Engineer: The target is a PqqD family protein from Bacteroidota, possibly a single domain of it: MRILQNCKLRDIAGEKMLIVKSNGKLDFTKVVLMNSSAQLLYNELKDKSFTSADAAALLVNSYGIDAADAVRDSSNWLESMTKAGLITE

The starting nanobody, numbered sequentially along its chain, is: EVQLVESGGGVVQPGGSLRLSCVASRITVSSNYMAWYRQTPGNQRDWLATILSDGSTLYADSVKGRFTVSRDNAKNTVYLQMNSLRPEDTALYYCRDLTDEYWGQGTLVTVSS

Co-folded model of the target and the binder:
């Protein structure tokens, strides 16, 4: 899968979020909230083809967390990105 | 009522191979994140391998290159192929559904001369 970059990362009042572009314009009704882990995943993966295992591995390697937690957290983030229309195969 | 039933454990010599099976009911293994763990007496369960719903796989460093996780969706079964077995691989092996947080009952693997 790949991340579609029809979006812009913004810092609004101390909160990081991806805002989806529709017809070249930011659509503030379509946002993905971006905590530290999500920012890591986005920055590491936005320029490559990757698998669900690659995303989980990034969390394990970066934070030393349990594999079950890494799978859960990365899968939740990928679901949010997919619902926002930011994931392609 | 989810059930995960492990089988294929036994006694094997060092350098040998075993294939463990985990048959699932009331879940679909192809839609879930499925994992293998092992436990030695007095220790926590150690994660070994995961197969994710997209078919991608993740391994602990201690087993990478020796163990392979796979699945057969038609049989609703997850496998662990264990090659080049060592005495330190002696443990109770568990199948786990990470998506719904269920554990199997375990199957014993003994690697001994």
């Amino acid at each position: 899968m790949r991340i579609l970059q029809n979006c812009k990362l913004r810092d609004i009042a101390g909160e990081k979020m991806l805002i989806v572009k529709s017809n070249g314009k930011l659509d503030f009704t379509k946002v993905v909230l971006m905590n530290s882990s999500a920012q890591l995943l986005y920055n590491e993966l936005k320029d490559k083809s990757f698998t669900s295992a690659d995303a989980a591995a990034l969390l394990v390697n970066s934070y030393g967390i349990d594999a079950a937690d890494a799978v859960r957290d990365s899968s939740n983030w990928l679901e949010s990105m997919t619902k926002a229309g930011l994931i392609t195969e | 009522e989810v059930q995960l039933v492990e089988s294929g454990g036994g006694v094997v010599q060092p350098g040998g191979s075993l294939r463990l099976s985990c048959v699932a009911s009331r879940i679909t293994v192809s839609s879930n994140y499925m994992a293998w763990y092992r436990q030695t007496p007095g220790n926590q369960r150690d994660w070994l391998a995961t197969i994710l719903s997209d078919g991608s796989t993740l391994y602990a460093d201690s087993v990478k290159g020796r163990f392979t996780v796979s699945r057969d969706n038609a049989k609703n079964t997850v496998y662990l192929q264990m090659n080049s077995l060592r005495p330190e691989d002696t443990a109770l092996y568990y199948c786990r559904d990470l998506t719904d947080e269920y554990w199997g009952q375990g199957t014993l693997v003994t690697v001994s001369s």

Analyst: All the structures and binding effects here are computed predictions, and none is a measurement.

Engineer: Does the nanobody mutant L52F+E101D improve predicted binding?

Analyst: Yes, it is a predicted improvement. In CDR2, L52 rests against the target's S52, A53 and V71, and phenylalanine keeps these while also reaching A56. A broad ring plausibly covers those small helical residues better. Position 101, in CDR3, has no lasting target contact before or after, though the swaps aren't separated. Both go into the running best.

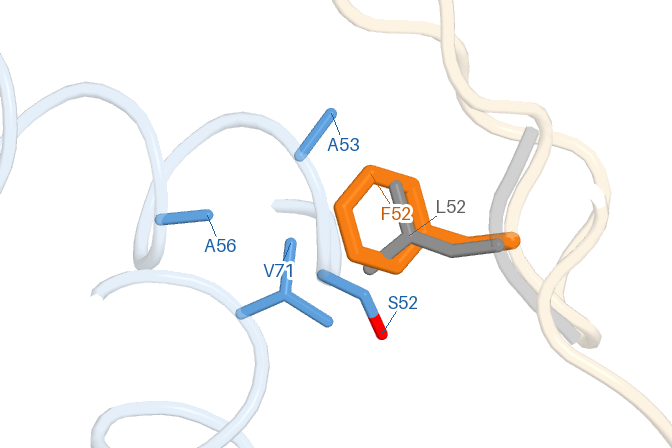
L52F beside target S52, A53, A56 and V71, with the old side chain gray, the new one orange and target residues blue. Throughout, dashed lines are the polar contacts of just the one model drawn; the text follows the consensus of the predictions, so the two can differ.

Engineer: If Y33S+F52L were made, would binding suffer?

Analyst: No, it is expected to hold about steady. In CDR1, Y33 lies against the target's V71 and S75, which serine only grazes, and leucine at 52 gives up target A56. Meanwhile the binder's L98 gains contact with target A68, perhaps compensating. The running best stays.

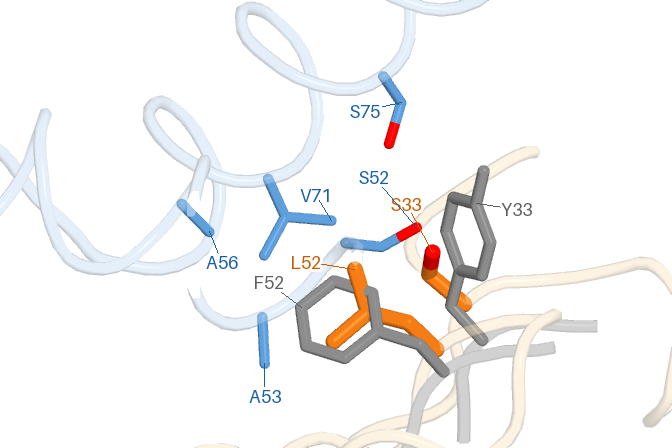
Y33S+F52L with target S52, A53, A56, V71 and S75.

Engineer: How does Y33R+S56Y look for binding?

Analyst: Poor; predicted binding deteriorates sharply. The binder's S56, in CDR2, touches target T51 and hydrogen-bonds to the backbone of target A53. Tyrosine may be too large there, while arginine brings a charge to the position facing target V71. The mutant can't be placed reliably, so its contacts are unknown and either swap could be responsible.

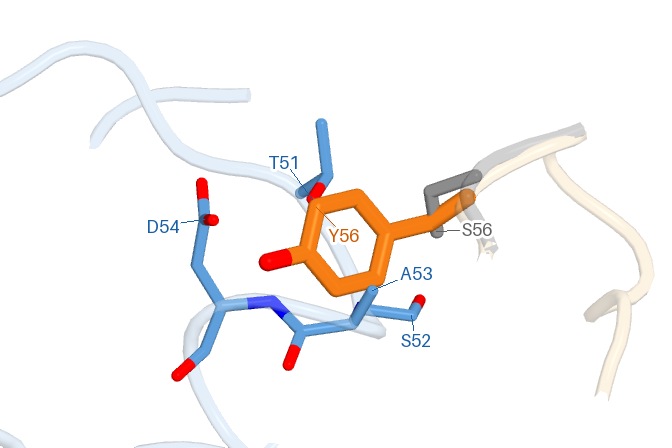
S56Y laid onto the earlier design's pose, near target T51, S52, A53 and D54.

Engineer: Tell me whether Y33V+F52Y gains or loses affinity.

Analyst: It loses a great deal of predicted affinity, and its position on the target becomes uncertain. Valine removes the ring that meets target V71 and S75, and tyrosine adds a hydroxyl to the ring covering target A53 and A56. This pair alone can't show which matters more.

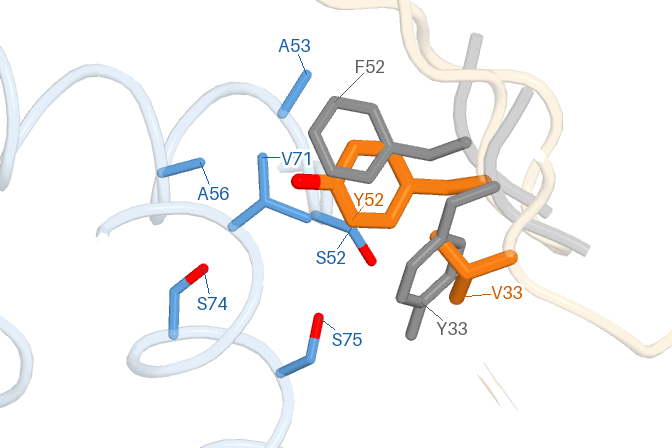
Y33V+F52Y with target S52, A53, A56, V71 and S75.

Engineer: Rate F52Y+L58I as positive, negative or null for affinity.

Analyst: Strongly negative in the prediction, with no dependable binding arrangement. The binder's L58, in CDR2, only brushes target A53, A56 and A57, and isoleucine keeps its hydrophobic character. Suspicion falls on F52Y, which the previous mutant shares.

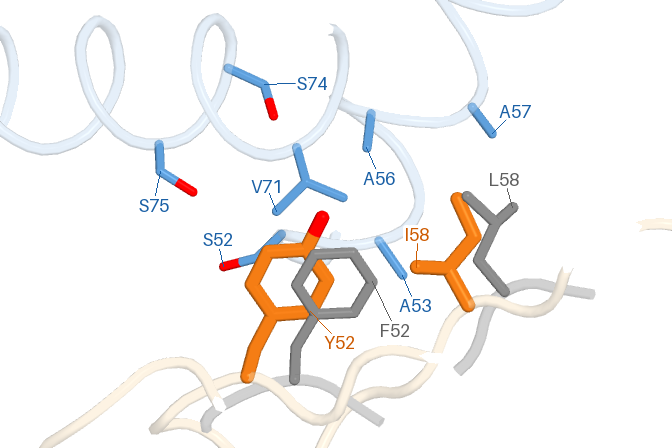
F52Y+L58I with target S52, A53, A56, A57 and V71.

Engineer: Does Y33N+D54N represent an improvement?

Analyst: No, a large predicted regression. The binder's D54, in CDR2, hydrogen-bonds to both the side chain and backbone of target S52. Asparagine has a similar shape but replaces an accepting oxygen with a donor group, which could upset those bonds. The ring at 33 goes too, and without a trustworthy structure the cause stays open.

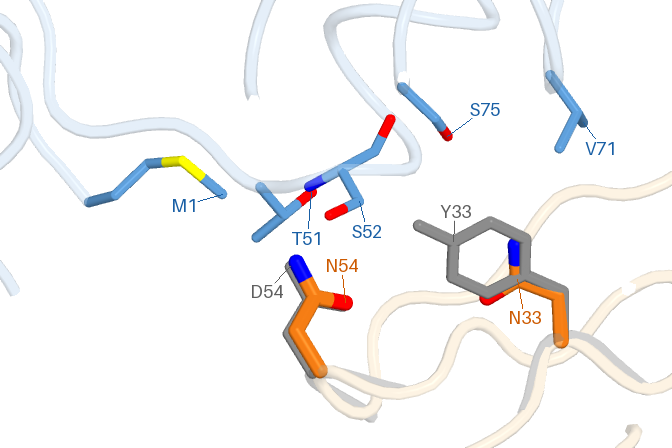
Y33N+D54N laid onto the earlier design's pose, near target M1, T51, S52, V71 and S75.

Engineer: Would binding suffer with S56D+T57A?

Analyst: Yes, it is predicted to suffer badly, and no clear complex emerges. Aspartate lacks the hydroxyl of the binder's S56 and puts a negative charge by the target's A53 backbone, possibly costing that hydrogen bond. The neighboring T57 only skims target A53, although alanine there could affect the loop's shape.

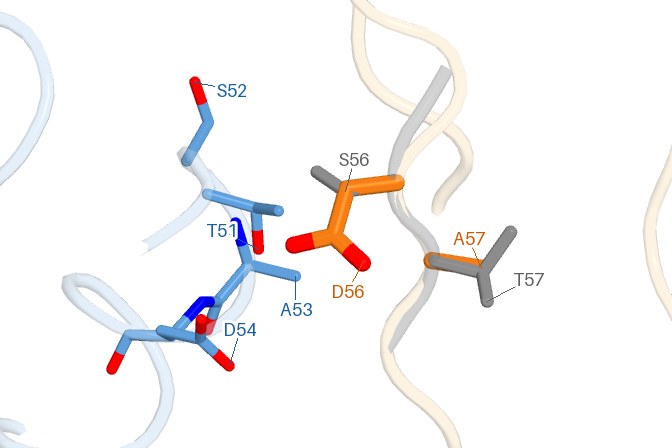
S56D+T57A laid onto the earlier design's pose, near target T51, S52, A53 and D54.

Engineer: How does S56D+L58E look?

Analyst: Very poor, with much weaker predicted binding and an unresolved placement. Besides repeating the aspartate at 56, it trades leucine for a carboxylate beside the target's A53, A56 and A57. Alanines offer nothing to pair with a charge, so both swaps are plausible liabilities.

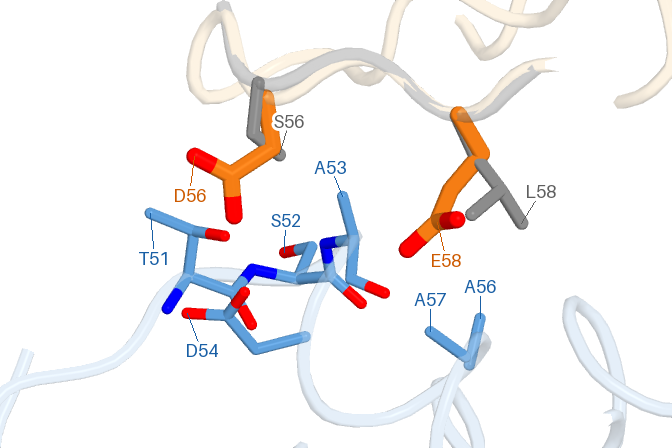
S56D+L58E laid onto the earlier design's pose, near target T51, A53, D54, A56 and A57.

Engineer: Does S56T+D100E gain or lose affinity?

Analyst: It loses heavily in the prediction, and the fit becomes uncertain. Both swaps are conservative, and the binder's D100, in CDR3, has no consistent target contact. Threonine keeps the hydroxyl at 56, but its extra methyl may crowd target T51 and A53. That suggests a tight site, though D100E isn't ruled out.

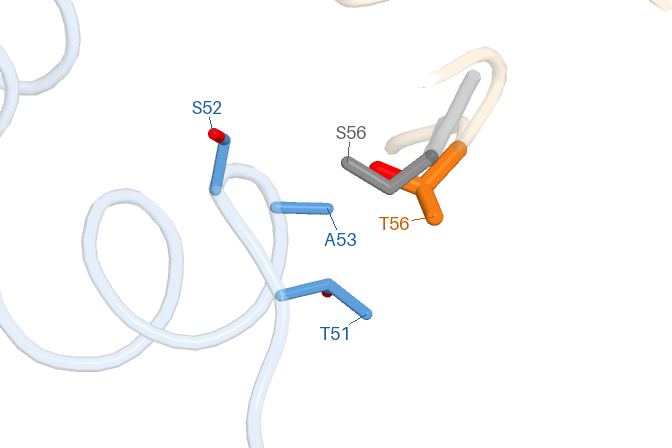
S56T with target T51, S52 and A53.

Engineer: Rate F52Y on its own.

Analyst: Strongly negative for predicted affinity, with no credible placement. The only addition is a hydroxyl on the ring that sits against target S52, A53, A56 and V71. I infer that it either lacks room or is buried without a partner. This swap could by itself account for both earlier losses that include it.

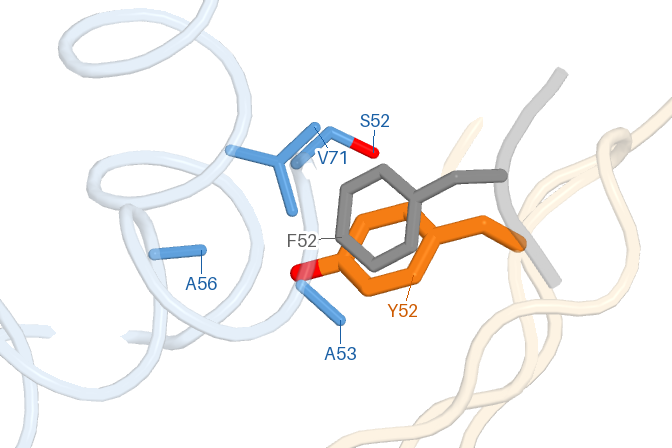
F52Y with target S52, A53, A56 and V71.

Engineer: Is Y33L+F52Y an improvement?

Analyst: No, a severe predicted regression, and the binding geometry is unclear. Leucine offers a nonpolar side chain in place of the ring facing target V71 and S75, but it doesn't rescue F52Y. Since that swap is so damaging alone, we learn little about leucine at 33.

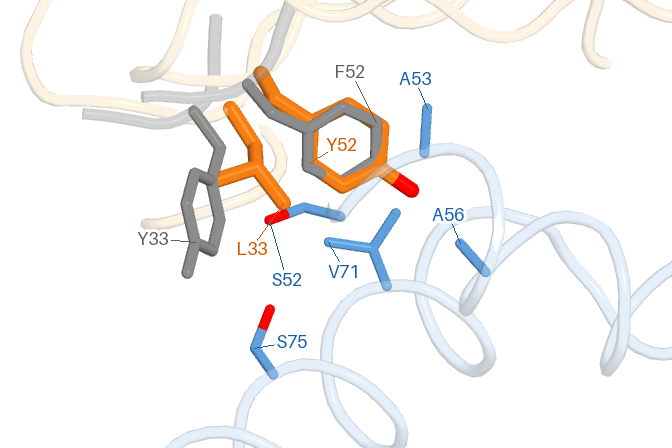
Y33L+F52Y with target S52, A53, A56, V71 and S75.

Engineer: If T57I+L58R were made, would binding suffer?

Analyst: Yes, modelled binding falls steeply, leaving no reliable complex. Isoleucine keeps threonine's branched shape at a position that hardly meets target A53. Arginine brings a long, charged side chain to the target's alanine patch, which seems the likelier problem, though the two aren't separated.

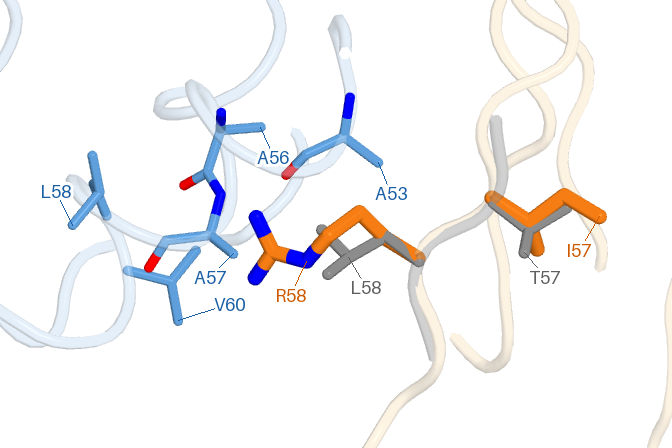
T57I+L58R laid onto the earlier design's pose, near target A53, A56, A57, L58 and V60.

Engineer: How does S56Q+T57P look for binding?

Analyst: Poor; predicted binding drops a long way and the nanobody has no settled position. Glutamine is much longer than the serine that bonds to the target's A53 backbone. Proline removes a backbone NH and restricts the loop right beside it. Either could dislodge CDR2.

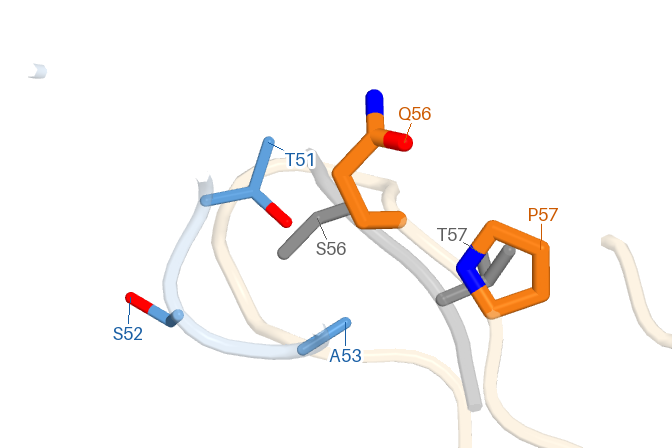
S56Q+T57P with target T51, S52 and A53.

Engineer: Tell me whether F52H+L58V gains or loses affinity.

Analyst: It loses much of its predicted affinity, with no convincing fit. Histidine puts polar nitrogens where phenylalanine covers target A53, A56 and V71, and valine shortens a side chain already in light contact. A preference for nonpolar residues at 52 would fit the leucine and tyrosine results too, but L58V may contribute.

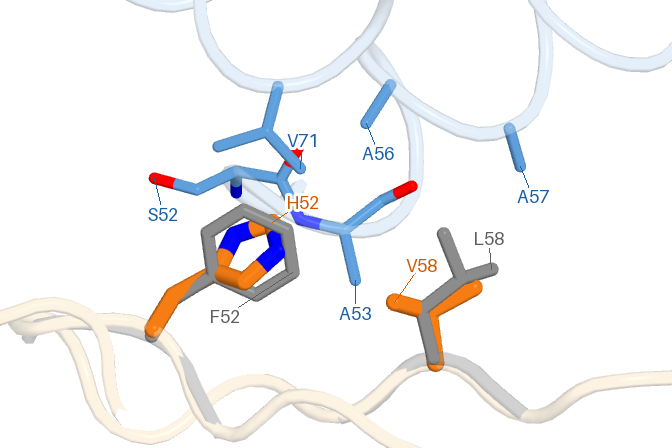
F52H+L58V laid onto the earlier design's pose, near target S52, A53, A56, A57 and V71.

Engineer: Rate Y33N+D54G for affinity.

Analyst: Very negative, by the prediction, and its contacts can't be established. Glycine removes the side chain of the binder's D54, the likely source of its hydrogen bonds to target S52. However, both mutants that alter 54 also carry Y33N, so the aspartate's importance remains an inference.

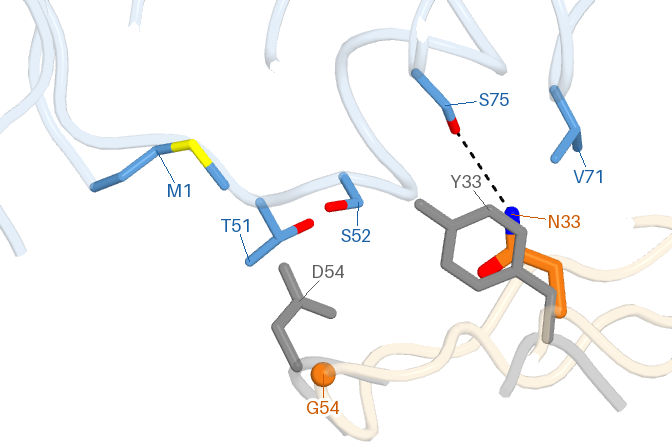
Y33N+D54G with target M1, T51, S52, V71 and S75.

Engineer: Does T57I+L98Q represent an improvement?

Analyst: Yes, a predicted improvement. Isoleucine at 57 just grazes target A53, as threonine does. In CDR3, L98 has no stable target contact in the running best, whereas glutamine lightly meets target A68 and V71. The binder's T50 also comes against V71. These modest changes may reflect better seating, but neither swap can take sole credit. Both join the running best, and tolerance of I57 here points to L58R in the earlier pairing.

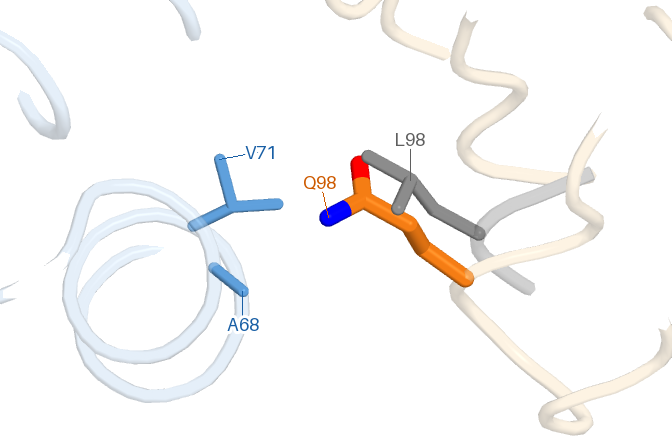
L98Q with target A68 and V71.

Engineer: Would binding suffer with Y33R alone?

Analyst: Yes, it is expected to suffer greatly, and the placement becomes unreliable. In the running best, Y33 leans against target S75. Arginine's length and positive charge may suit that spot badly, with the target's R72 nearby. This also means the earlier Y33R+S56Y loss says little about S56Y.

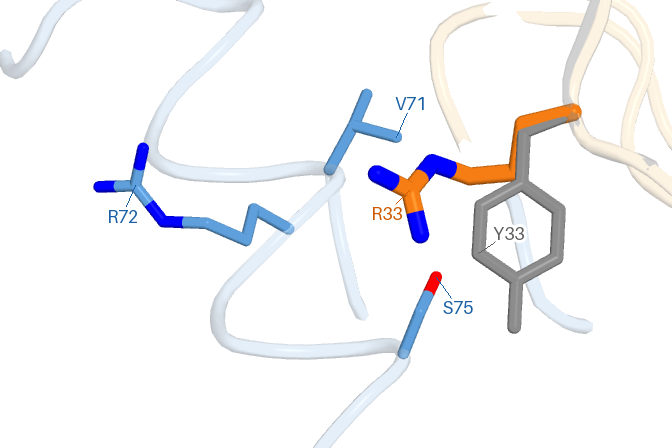
Y33R laid onto the earlier design's pose, near target V71, R72 and S75.

Engineer: How does I57K+L58N look?

Analyst: Poor, with a large fall in predicted binding and no well-defined complex. The binder's L58 now rests against target A57, and I57 skims target A53. The swaps replace both hydrophobic side chains with charged or polar ones, which presumably match alanines less well. Their separate effects are unknown.

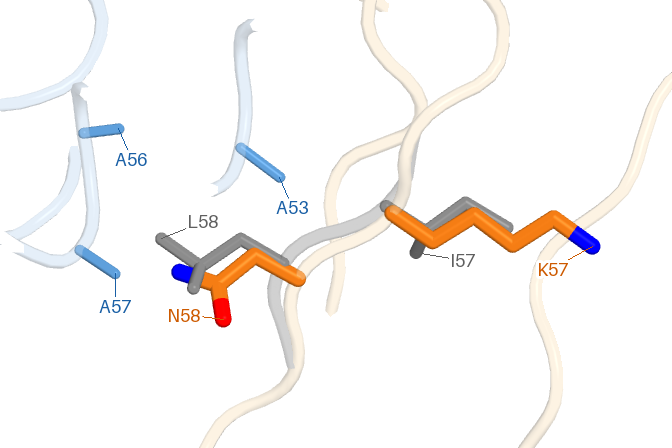
I57K+L58N laid onto the earlier design's pose, near target A53, A56 and A57.

Engineer: Does Y33H gain or lose affinity?

Analyst: It gains predicted affinity. Tyrosine in the running best simply touches target S75, whereas histidine hydrogen-bonds to it. The smaller ring probably places a nitrogen at a suitable distance, without arginine's length or fixed charge. This single swap earns the credit and is carried forward.

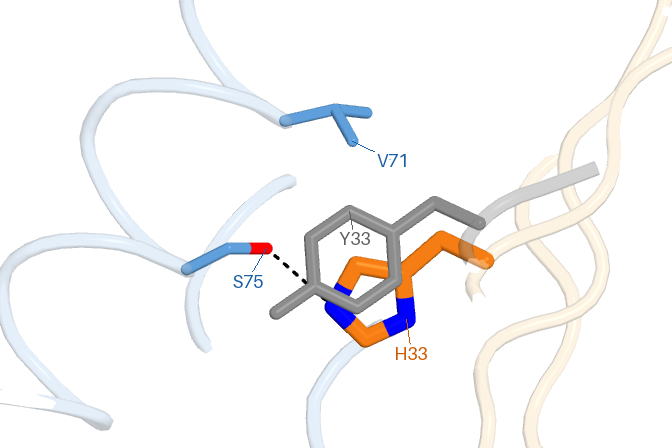
Y33H with target V71 and S75.

Engineer: Which design is best overall?

Analyst: The one carrying Y33H+L52F+T57I+L98Q+E101D. Its predicted binding is far better than the starting nanobody's, although the modelled interface is only moderately confident. Its sequence is: EVQLVESGGGVVQPGGSLRLSCVASRITVSSNHMAWYRQTPGNQRDWLATIFSDGSILYADSVKGRFTVSRDNAKNTVYLQMNSLRPEDTALYYCRDQTDDYWGQGTLVTVSS

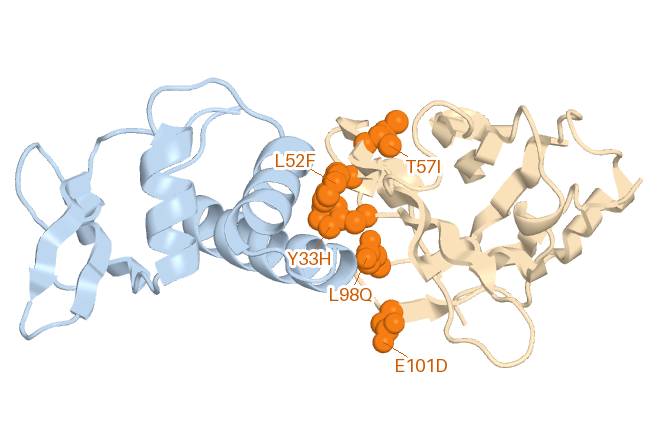
The whole final complex, with the target pale blue, the binder pale orange and side chains that differ from the start as orange spheres.

Engineer: What does this target want from a binder?

Analyst: The predictions favor nonpolar cover for a largely helical surface of small residues, with hydrogen bonds at specific points. CDR2 supplies most of it. At binder position 52, phenylalanine covers target S52, A53 and V71, and leucine is workable. Binder D54 bonds to target S52, the small S56 bonds to the A53 backbone and touches T51, and the hydrophobic L58 meets target A57. Those three are best kept, though every swap at them comes with a second change.

Outside that loop, the predictions favor histidine at binder position 33, bonding to target S75. Framework W47 lies against target A67, and Q98 joins the binder's T50 around target V71. I57 and Q98 are supported only as a pair, and D101 only alongside F52.

The clearest things to avoid are tyrosine at 52 and arginine at 33, each of which sharply lowers predicted binding alone. With less certainty, the predictions also disfavor histidine at 52, anything larger than serine at 56, and charged or polar side chains at 58, facing the target's alanines.